# Side-chain choices in a minibinder for a bdelloid OGFr domain protein

Target sequence: MSYSSNANRNSNRQSTESTNCLSSCISSPGEQQGCDSEIEKITPSSPKSDSNTFIGKDRLLEQFKKQFKQFEEWNQQRDWLAFHHHHYDWWMFPINEISSRGSTYQLTDAVINDLKNNEEFIRDLRRGVRLMVRSWGWDIDKGQLFDKLEDKQKWSCWPVRLYKAGKCMWLFDQIDYYQSLKKLAYHVKEKEKEKLDFFSHTKNGKADVLEQWNEMERTKIF

Starting binder sequence: LKALRRELRALEAILKGHYNEFKPISNKHDATVRRYKRDGHKPKDLKMIKIYARQLAAVMGKMEAVEEAEDVVEQQIFDRRKELKANGLLEPGD

The predicted pose of the binder on its target:
């Protein structure tokens, strides 16, 4: 008998979700699934609205490099749970959208164009994506699951991270990895029977990973 | 600057402690899920799965709180270094 996900049909982890959701975040959405959908309320009376600007390329890169070193350590230790339960997507897979952190990590076109020419950043970004999806059991270079998976090396119910990783690859012209992430998204949706919806701060509402990527492809703009 | 870096290392140690608390609970949860499935879905096992899930959510909440504090301190370190550099006071290695 499968765990029914019929509690609040708007989220695939509202209650008795798939085994992946059980092992990562079984609690209700209000108990922090590691998704940022519940942090961002639409009551932006925050006194910091005027100070919520992009953090700057240098600070972003500093945080990115620190996170990348952490990724290498987790990978060396094969600590897949560390990838699943620490929070890093804002600075590890930066994109040009607002987030639960407002505009703090929202890239501008100028920063994107500058970082495209930073070979060290691109190399580390690609490896970071590779290591994150490796924690889910995905060989990004081959576009398939690894032949042998460790117990914790599985999908961890992070559709927003998958979305950000794919858009990040698209923004930085890493189309080979973008296509591999699309295959992963189809695998998760079809074989794991998992929904790929997340809260989009740009849309102020629910979004689907594949639908958002398809729109991105159709418009051929960032 | 030295005081802010000591604070950051203390927060990093706290985060590591929370994560080390998370791991064994995750293992107990997963083992109980396997037993629940293997042994015919006993109510006792389901009750324990729910208890572990609540404990895991609580530890994740603590981890997120510490991560937010780390972000604040890291920003303060960055701002302080920028201020010192602008005034010619930033020493090598800072």
């Amino acid at each position: 008998m499968s765990y029914s996900s019929n509690a609040n049909r708007n989220s695939n982890r509202q209650s008795t979700e798939s085994t992946n959701c059980l092992s990562s975040c079984i609690s209700s959405p209000g108990e922090q699934q590691g998704c940022d959908s519940e942090i961002e309320k639409i009551t932006p009376s925050s006194p910091k609205s005027d100070s919520n600007t992009f953090i700057g390329k240098d600070r972003l890169l500093e945080q990115f490099k620190k996170q990348f070193k952490q990724f290498e350590e987790w990978n060396q230790q094969r600590d897949w749970l560390a990838f699943h339960h620490h929070h890093y997507d804002w600075w590890m897979f930066p994109i040009n959208e607002i987030s639960s952190r407002g505009s703090t990590y929202q890239l501008t076109d100028a920063v994107i164009n500058d970082l495209k020419n930073n070979e060290e950043f691109i190399r580390d970004l690609r490896r970071g994506v590779r290591l994150m999806v490796r924690s889910w059991g995905w060989d990004i270079d081959k576009g398939q699951l690894f032949d042998k998976l460790e117990d914790k090396q599985k999908w961890s119910c992070w559709p927003v991270r998958l979305y950000k990783a794919g858009k990040c690859m698209w923004l930085f012209d890493q189309i080979d990895y973008y296509q591999s992430l699309k295959k992963l998204a189809y695998h998760v949706k079809e074989k794991e029977k998992e929904k790929l919806d997340f809260f989009s701060h740009t849309k102020n509402g629910k979004a689907d990973v594949l639908e958002q990527w398809n729109e991105m492809e159709r418009t051929k703009i960032f | 600057l030295k005081a802010l870096r000591r604070e950051l290392r203390a927060l990093e140690a706290i985060l590591k402690g929370h994560y080390n608390e998370f791991k064994p609970i995750s293992n107990k949860h997963d083992a109980t899920v396997r037993r629940y499935k293997r042994d015919g879905h006993k109510p006792k096992d389901l009750k324990m799965i729910k208890i572990y899930a609540r404990q895991l959510a609580a530890v994740m909440g603590k981890m997120e709180a510490v991560e937010e504090a780390e972000d604040v301190v890291e920003q303060q370190i960055f701002d302080r270094r920028k201020e010192l550099k602008a005034n010619g006071l930033l020493e090598p290695g800072d």

The target is an opioid growth factor receptor (OGFr) conserved domain-containing protein from Bdelloidea, possibly a single domain of it. The site centres on target Leu81, Ala82, His85, His86 and His87, with charged residues around them. The 94-residue binder meets it with two helices.

All structures and binding outcomes here are computed predictions, and none comes from an experiment. Each round makes replacements in the template, the best design so far, and is judged against it.

## Round 1: Tyr19Gln

Can glutamine stand in for a tyrosine on helix 1?

Prediction: Tyr19Gln greatly reduces predicted binding, leaving no reliable pose. Tyr19 lies against target Asp79, Leu81, Ala82 and His86, and hydrogen-bonds to Asp79 and the Ala82 backbone. Glutamine can form hydrogen bonds but probably cannot replace the ring's packing.

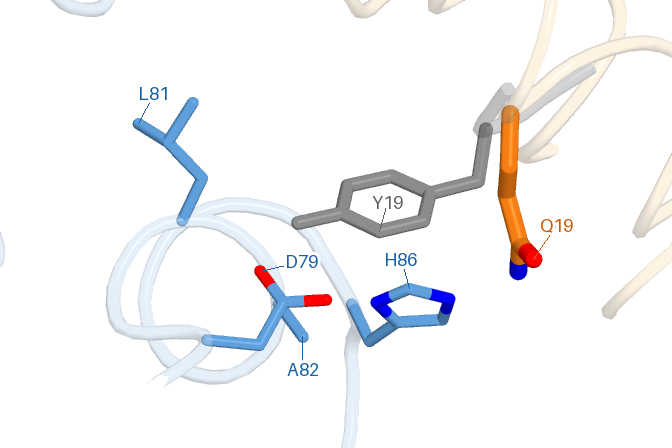
Tyr19Gln laid onto the template's pose, with the old side chain gray, the new one orange, and target Asp79, Leu81, Ala82 and His86 blue. Dashes in these pictures mark polar contacts in a single prediction; the text follows the consensus of the predictions, so the two can differ.

## Round 2: Tyr19Met/Tyr36Phe

What if two helix 1 tyrosines become nonpolar?

Prediction: Tyr19Met/Tyr36Phe brings a large predicted loss, with no dependable placement. Binder Tyr36 has no steady target contact, so suspicion falls on position 19, where methionine supplies neither ring nor hydroxyl.

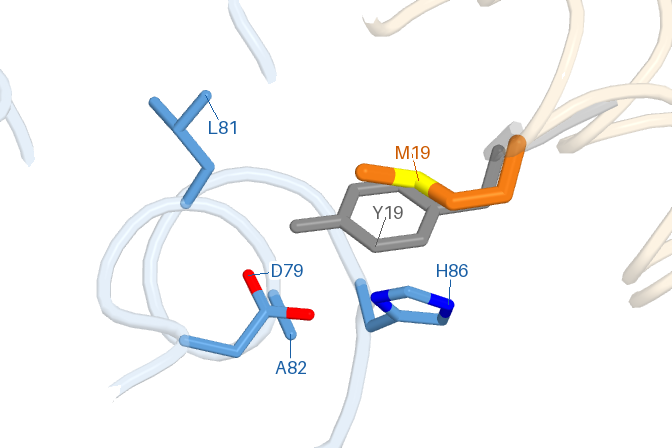
Tyr19Met laid onto the template's pose, beside target Asp79, Leu81, Ala82 and His86.

## Round 3: Leu15Ile/Tyr36Val

How does helix 1 respond to two beta-branched residues?

Prediction: With Leu15Ile/Tyr36Val, predicted binding is sharply reduced and the pose becomes uncertain. Binder Leu15 rests on target His86. Branching near the backbone may spoil that fit or weaken the helix, and either replacement could be responsible.

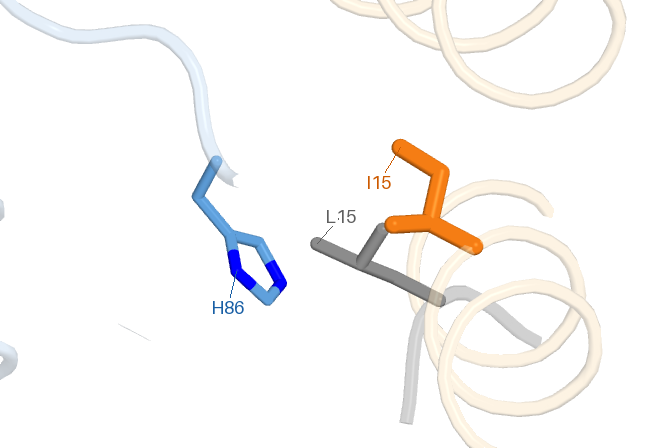
Leu15Ile beside target His86.

## Round 4: Tyr36Ile/Glu74His

What comes of isoleucine on helix 1 together with histidine on helix 2?

Prediction: Tyr36Ile/Glu74His gives a large predicted loss and no convincing pose. Binder Glu74 forms salt bridges with target Arg59 and Lys66, which a mostly neutral histidine is unlikely to keep. Ile36 may also contribute.

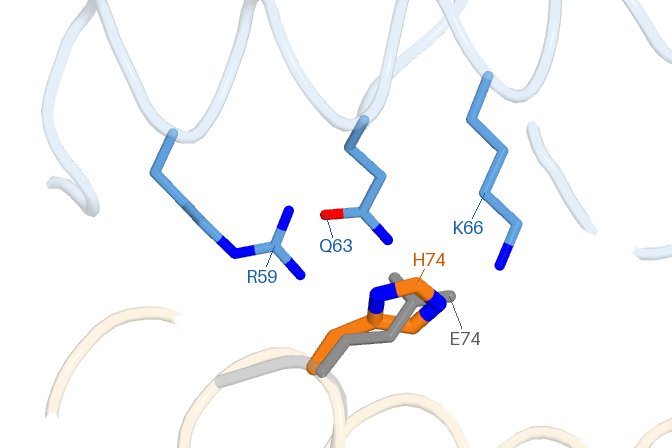
Glu74His laid onto the template's pose, near target Arg59, Gln63 and Lys66.

## Round 5: Phe78Gly

What happens when helix 2 gives up a side chain?

Prediction: Phe78Gly reduces predicted binding. The ring packs against target Asp58 and Arg59, whereas glycine makes no lasting contact. The pose shifts, and binder Arg81 loses its salt bridge to target Glu62 and approaches the like-charged target Arg59. The ring plausibly steadies this end of the helix.

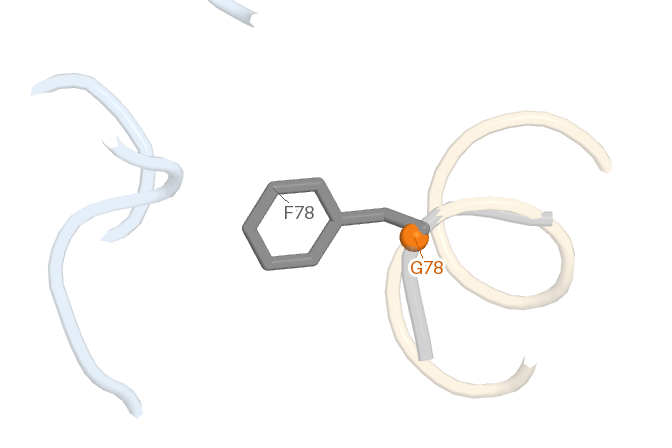
Phe78Gly, with the old binder laid onto the new pose.

## Round 6: Arg81Gln

How does a neutral amide compare with arginine on helix 2?

Prediction: Arg81Gln is a predicted loss. The salt bridge to target Glu62 gives way to packing against target Arg59 in a different pose, suggesting that the charge pair helps orient the binder.

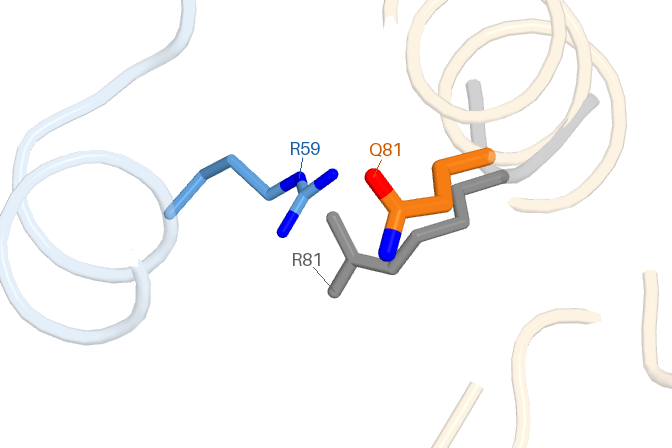
Arg81Gln near target Arg59, with the old binder laid onto the new pose.

## Round 7: His29Tyr

Does a larger ring suit this helix 1 position?

Prediction: Predicted binding is reduced by His29Tyr. Histidine touches target Leu22 and hydrogen-bonds to its backbone. In a shifted pose, tyrosine touches target Leu22 and Ser23 without that bond, and the added packing apparently does not compensate.

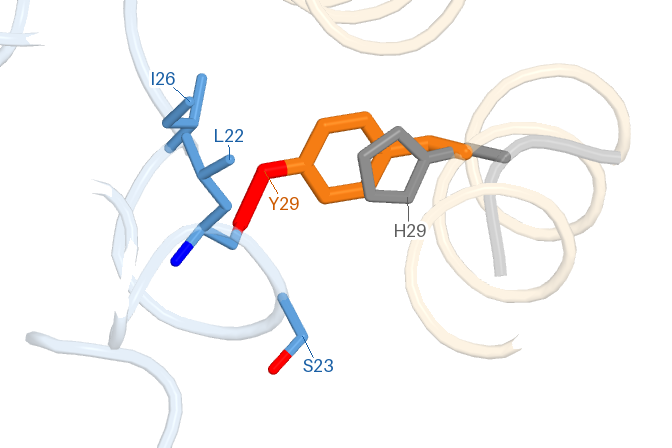
His29Tyr with target Leu22, Ser23 and Ile26.

## Round 8: Tyr19Arg

Would a positive charge serve at position 19?

Prediction: Tyr19Arg causes a large predicted loss, and no trustworthy pose emerges. Arginine could in principle pair with target Asp79, but it probably fits less well than tyrosine's ring against target Leu81, Ala82 and His86.

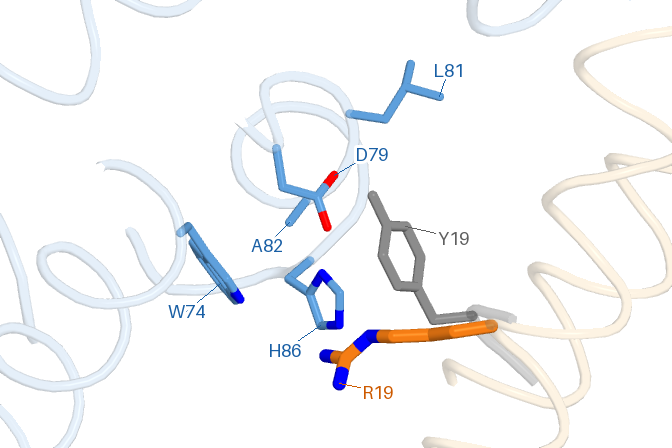
Tyr19Arg laid onto the template's pose, among target Trp74, Asp79, Leu81, Ala82 and His86.

## Round 9: Tyr19Val

Would a compact hydrophobic residue serve there?

Prediction: Under Tyr19Val, predicted binding is greatly reduced, with no clear placement. Valine cannot hydrogen-bond to target Asp79 through its side chain and seems too short to cover the surface that tyrosine does.

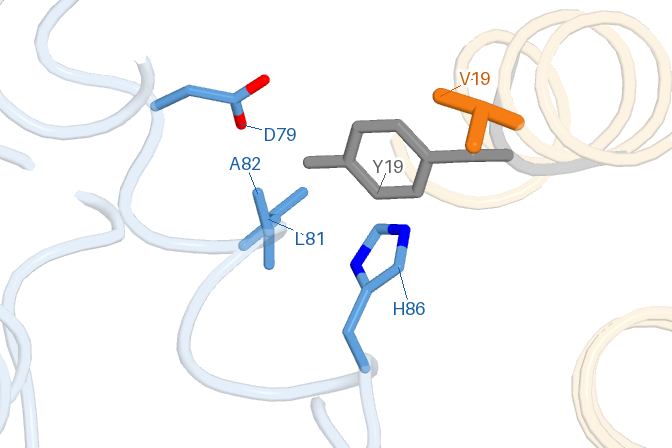
Tyr19Val laid onto the template's pose, facing target Asp79, Leu81, Ala82 and His86.

## Round 10: Glu67Ile

What if an acid on helix 2 turns hydrophobic?

Prediction: A large predicted loss follows Glu67Ile, and the binder cannot be placed reliably. Glu67 lies against target His87 and hydrogen-bonds to its side chain and backbone. Isoleucine offers only packing, so those bonds likely matter.

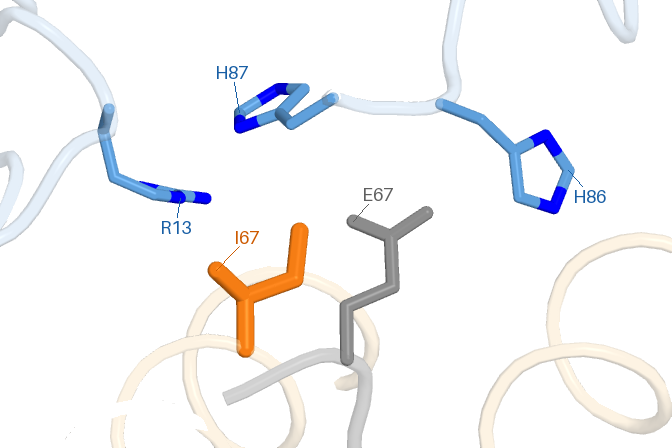
Glu67Ile with target Arg13, His86 and His87.

## Round 11: Met60Asp

What if a hydrophobic residue on helix 2 turns acidic?

Prediction: Met60Asp improves predicted binding and enters the template. Methionine only grazes target His85, while aspartate meets target Ile26 in a shifted pose. A short polar group may suit the nearby histidines, but the new contact does not itself explain the gain.

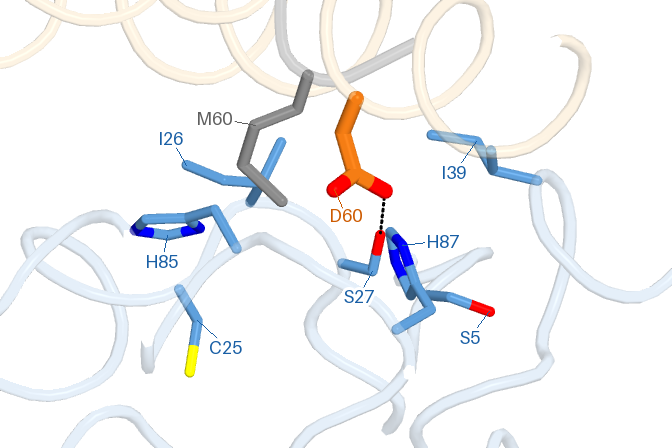
Met60Asp among target residues including Ile26, His85 and His87.

## Round 12: Glu64Tyr

How does an aromatic ring fare one turn along helix 2?

Prediction: Glu64Tyr yields a predicted gain and is carried forward. Glutamate scarcely reaches target Ile39 and His87. With the pose shifted, tyrosine packs against target Pro29, Gly30, His87 and Trp90, its broad face probably covering surface that was left unused.

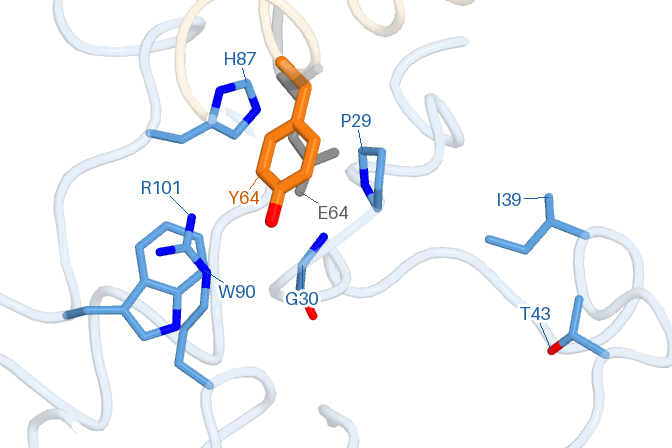
Glu64Tyr among target residues including Pro29, Gly30, His87 and Trp90.

## Round 13: Phe22Arg

Can arginine take a phenylalanine's place on helix 1?

Prediction: Phe22Arg strongly reduces predicted binding, leaving the pose unresolved. Phe22 rests against target His85, near Leu81. A charged group is probably costly to bury in this partly nonpolar spot.

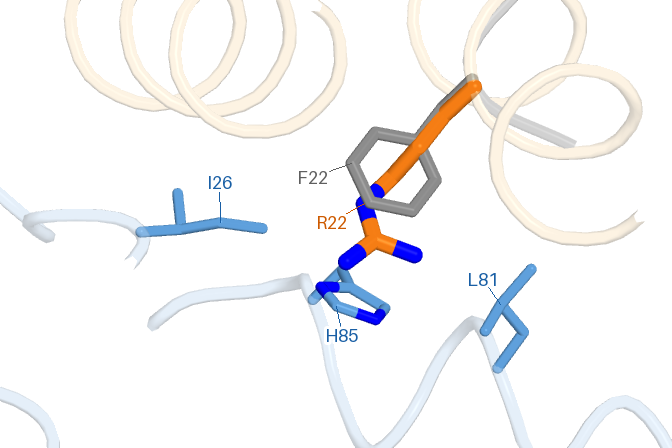
Phe22Arg laid onto the template's pose, near target Ile26, Leu81 and His85.

## Round 14: Asn27Phe/Asp60Ala

What follows when each helix trades a polar residue for a nonpolar one?

Prediction: Asn27Phe/Asp60Ala produces a predicted loss. In the template, binder Asn27 hydrogen-bonds to target Lys152, where phenylalanine only packs. Asp60, by now just brushing target Ser27, Ser28, His85 and His87, becomes an alanine touching target Ile39. The pose shifts, and binder Lys23 gains a salt bridge to target Asp79 while binder Glu74 loses one to target Arg59. The two replacements' effects cannot be separated.

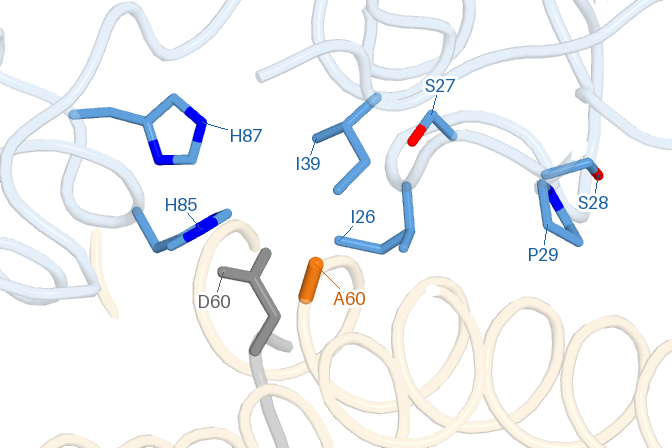
Asp60Ala among target residues including Ser27, Ser28, Ile39, His85 and His87.

## Round 15: His18Phe/Phe22Leu

What do phenylalanine and leucine do on neighbouring turns of helix 1?

Prediction: Predicted binding is improved with His18Phe/Phe22Leu, and both are kept. Position 18 has no steady target contact before or after. Binder Leu22 retains the contact with target His85 and adds target Leu81. As the pose shifts, binder Ser26 also reaches Leu81, and binder Asp60 packs against and hydrogen-bonds to His85. Leucine may fit more snugly, though neither replacement is tested alone.

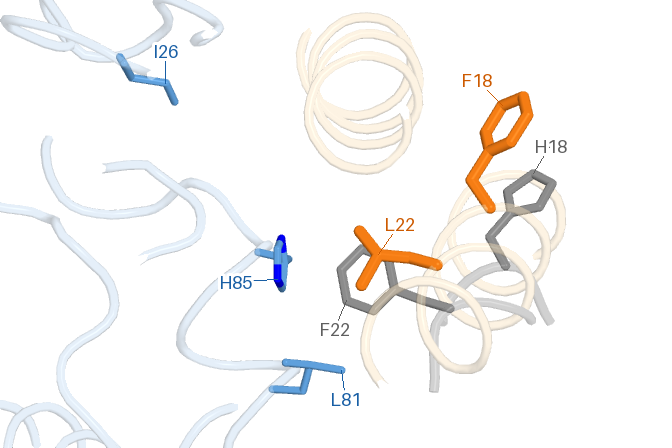
His18Phe/Phe22Leu with target Ile26, Leu81 and His85.

## The resulting design

The best design overall carries His18Phe/Phe22Leu/Met60Asp/Glu64Tyr. It shows a large predicted gain over the start, and its interface is modelled with confidence.

Final sequence: LKALRRELRALEAILKGFYNELKPISNKHDATVRRYKRDGHKPKDLKMIKIYARQLAAVDGKMYAVEEAEDVVEQQIFDRRKELKANGLLEPGD

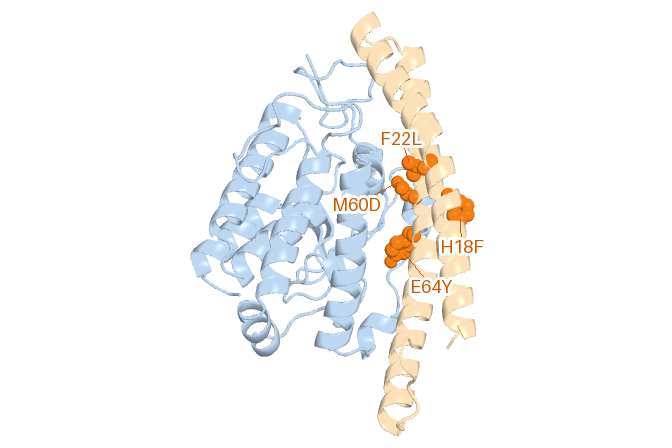
The final complex, with the target pale blue, the binder pale orange and side chains that differ from the start as orange spheres.

## What does this target want from a binder?

On helix 1, the predictions favor tyrosine at 19, combining ring packing with hydrogen bonds to target Asp79 and Ala82. They favor nonpolar neighbours at 15 and 22, both leucine in the best design, against target His86 and His85. Farther along, histidine is preferred to tyrosine at 29, and polar binder residues Ser26, Asn27, Asp30 and Arg34 meet the target's Asp151, Lys152 and Lys154 loop.

On helix 2, they favor aspartate at 60 beside target His85, tyrosine at 64 against target His87 and Trp90, and glutamate at 67 bonding to His87. An acid at 74, a ring at 78 and arginine at 81 complement the target helix bearing Arg59, Glu62 and Lys66.

The predictions argue against removing the rings at 19 or 78, placing arginine at 22, or giving up the hydrogen bonds and salt bridges at 67, 74 and 81, although the evidence at 15, 27 and 74 comes only from paired replacements.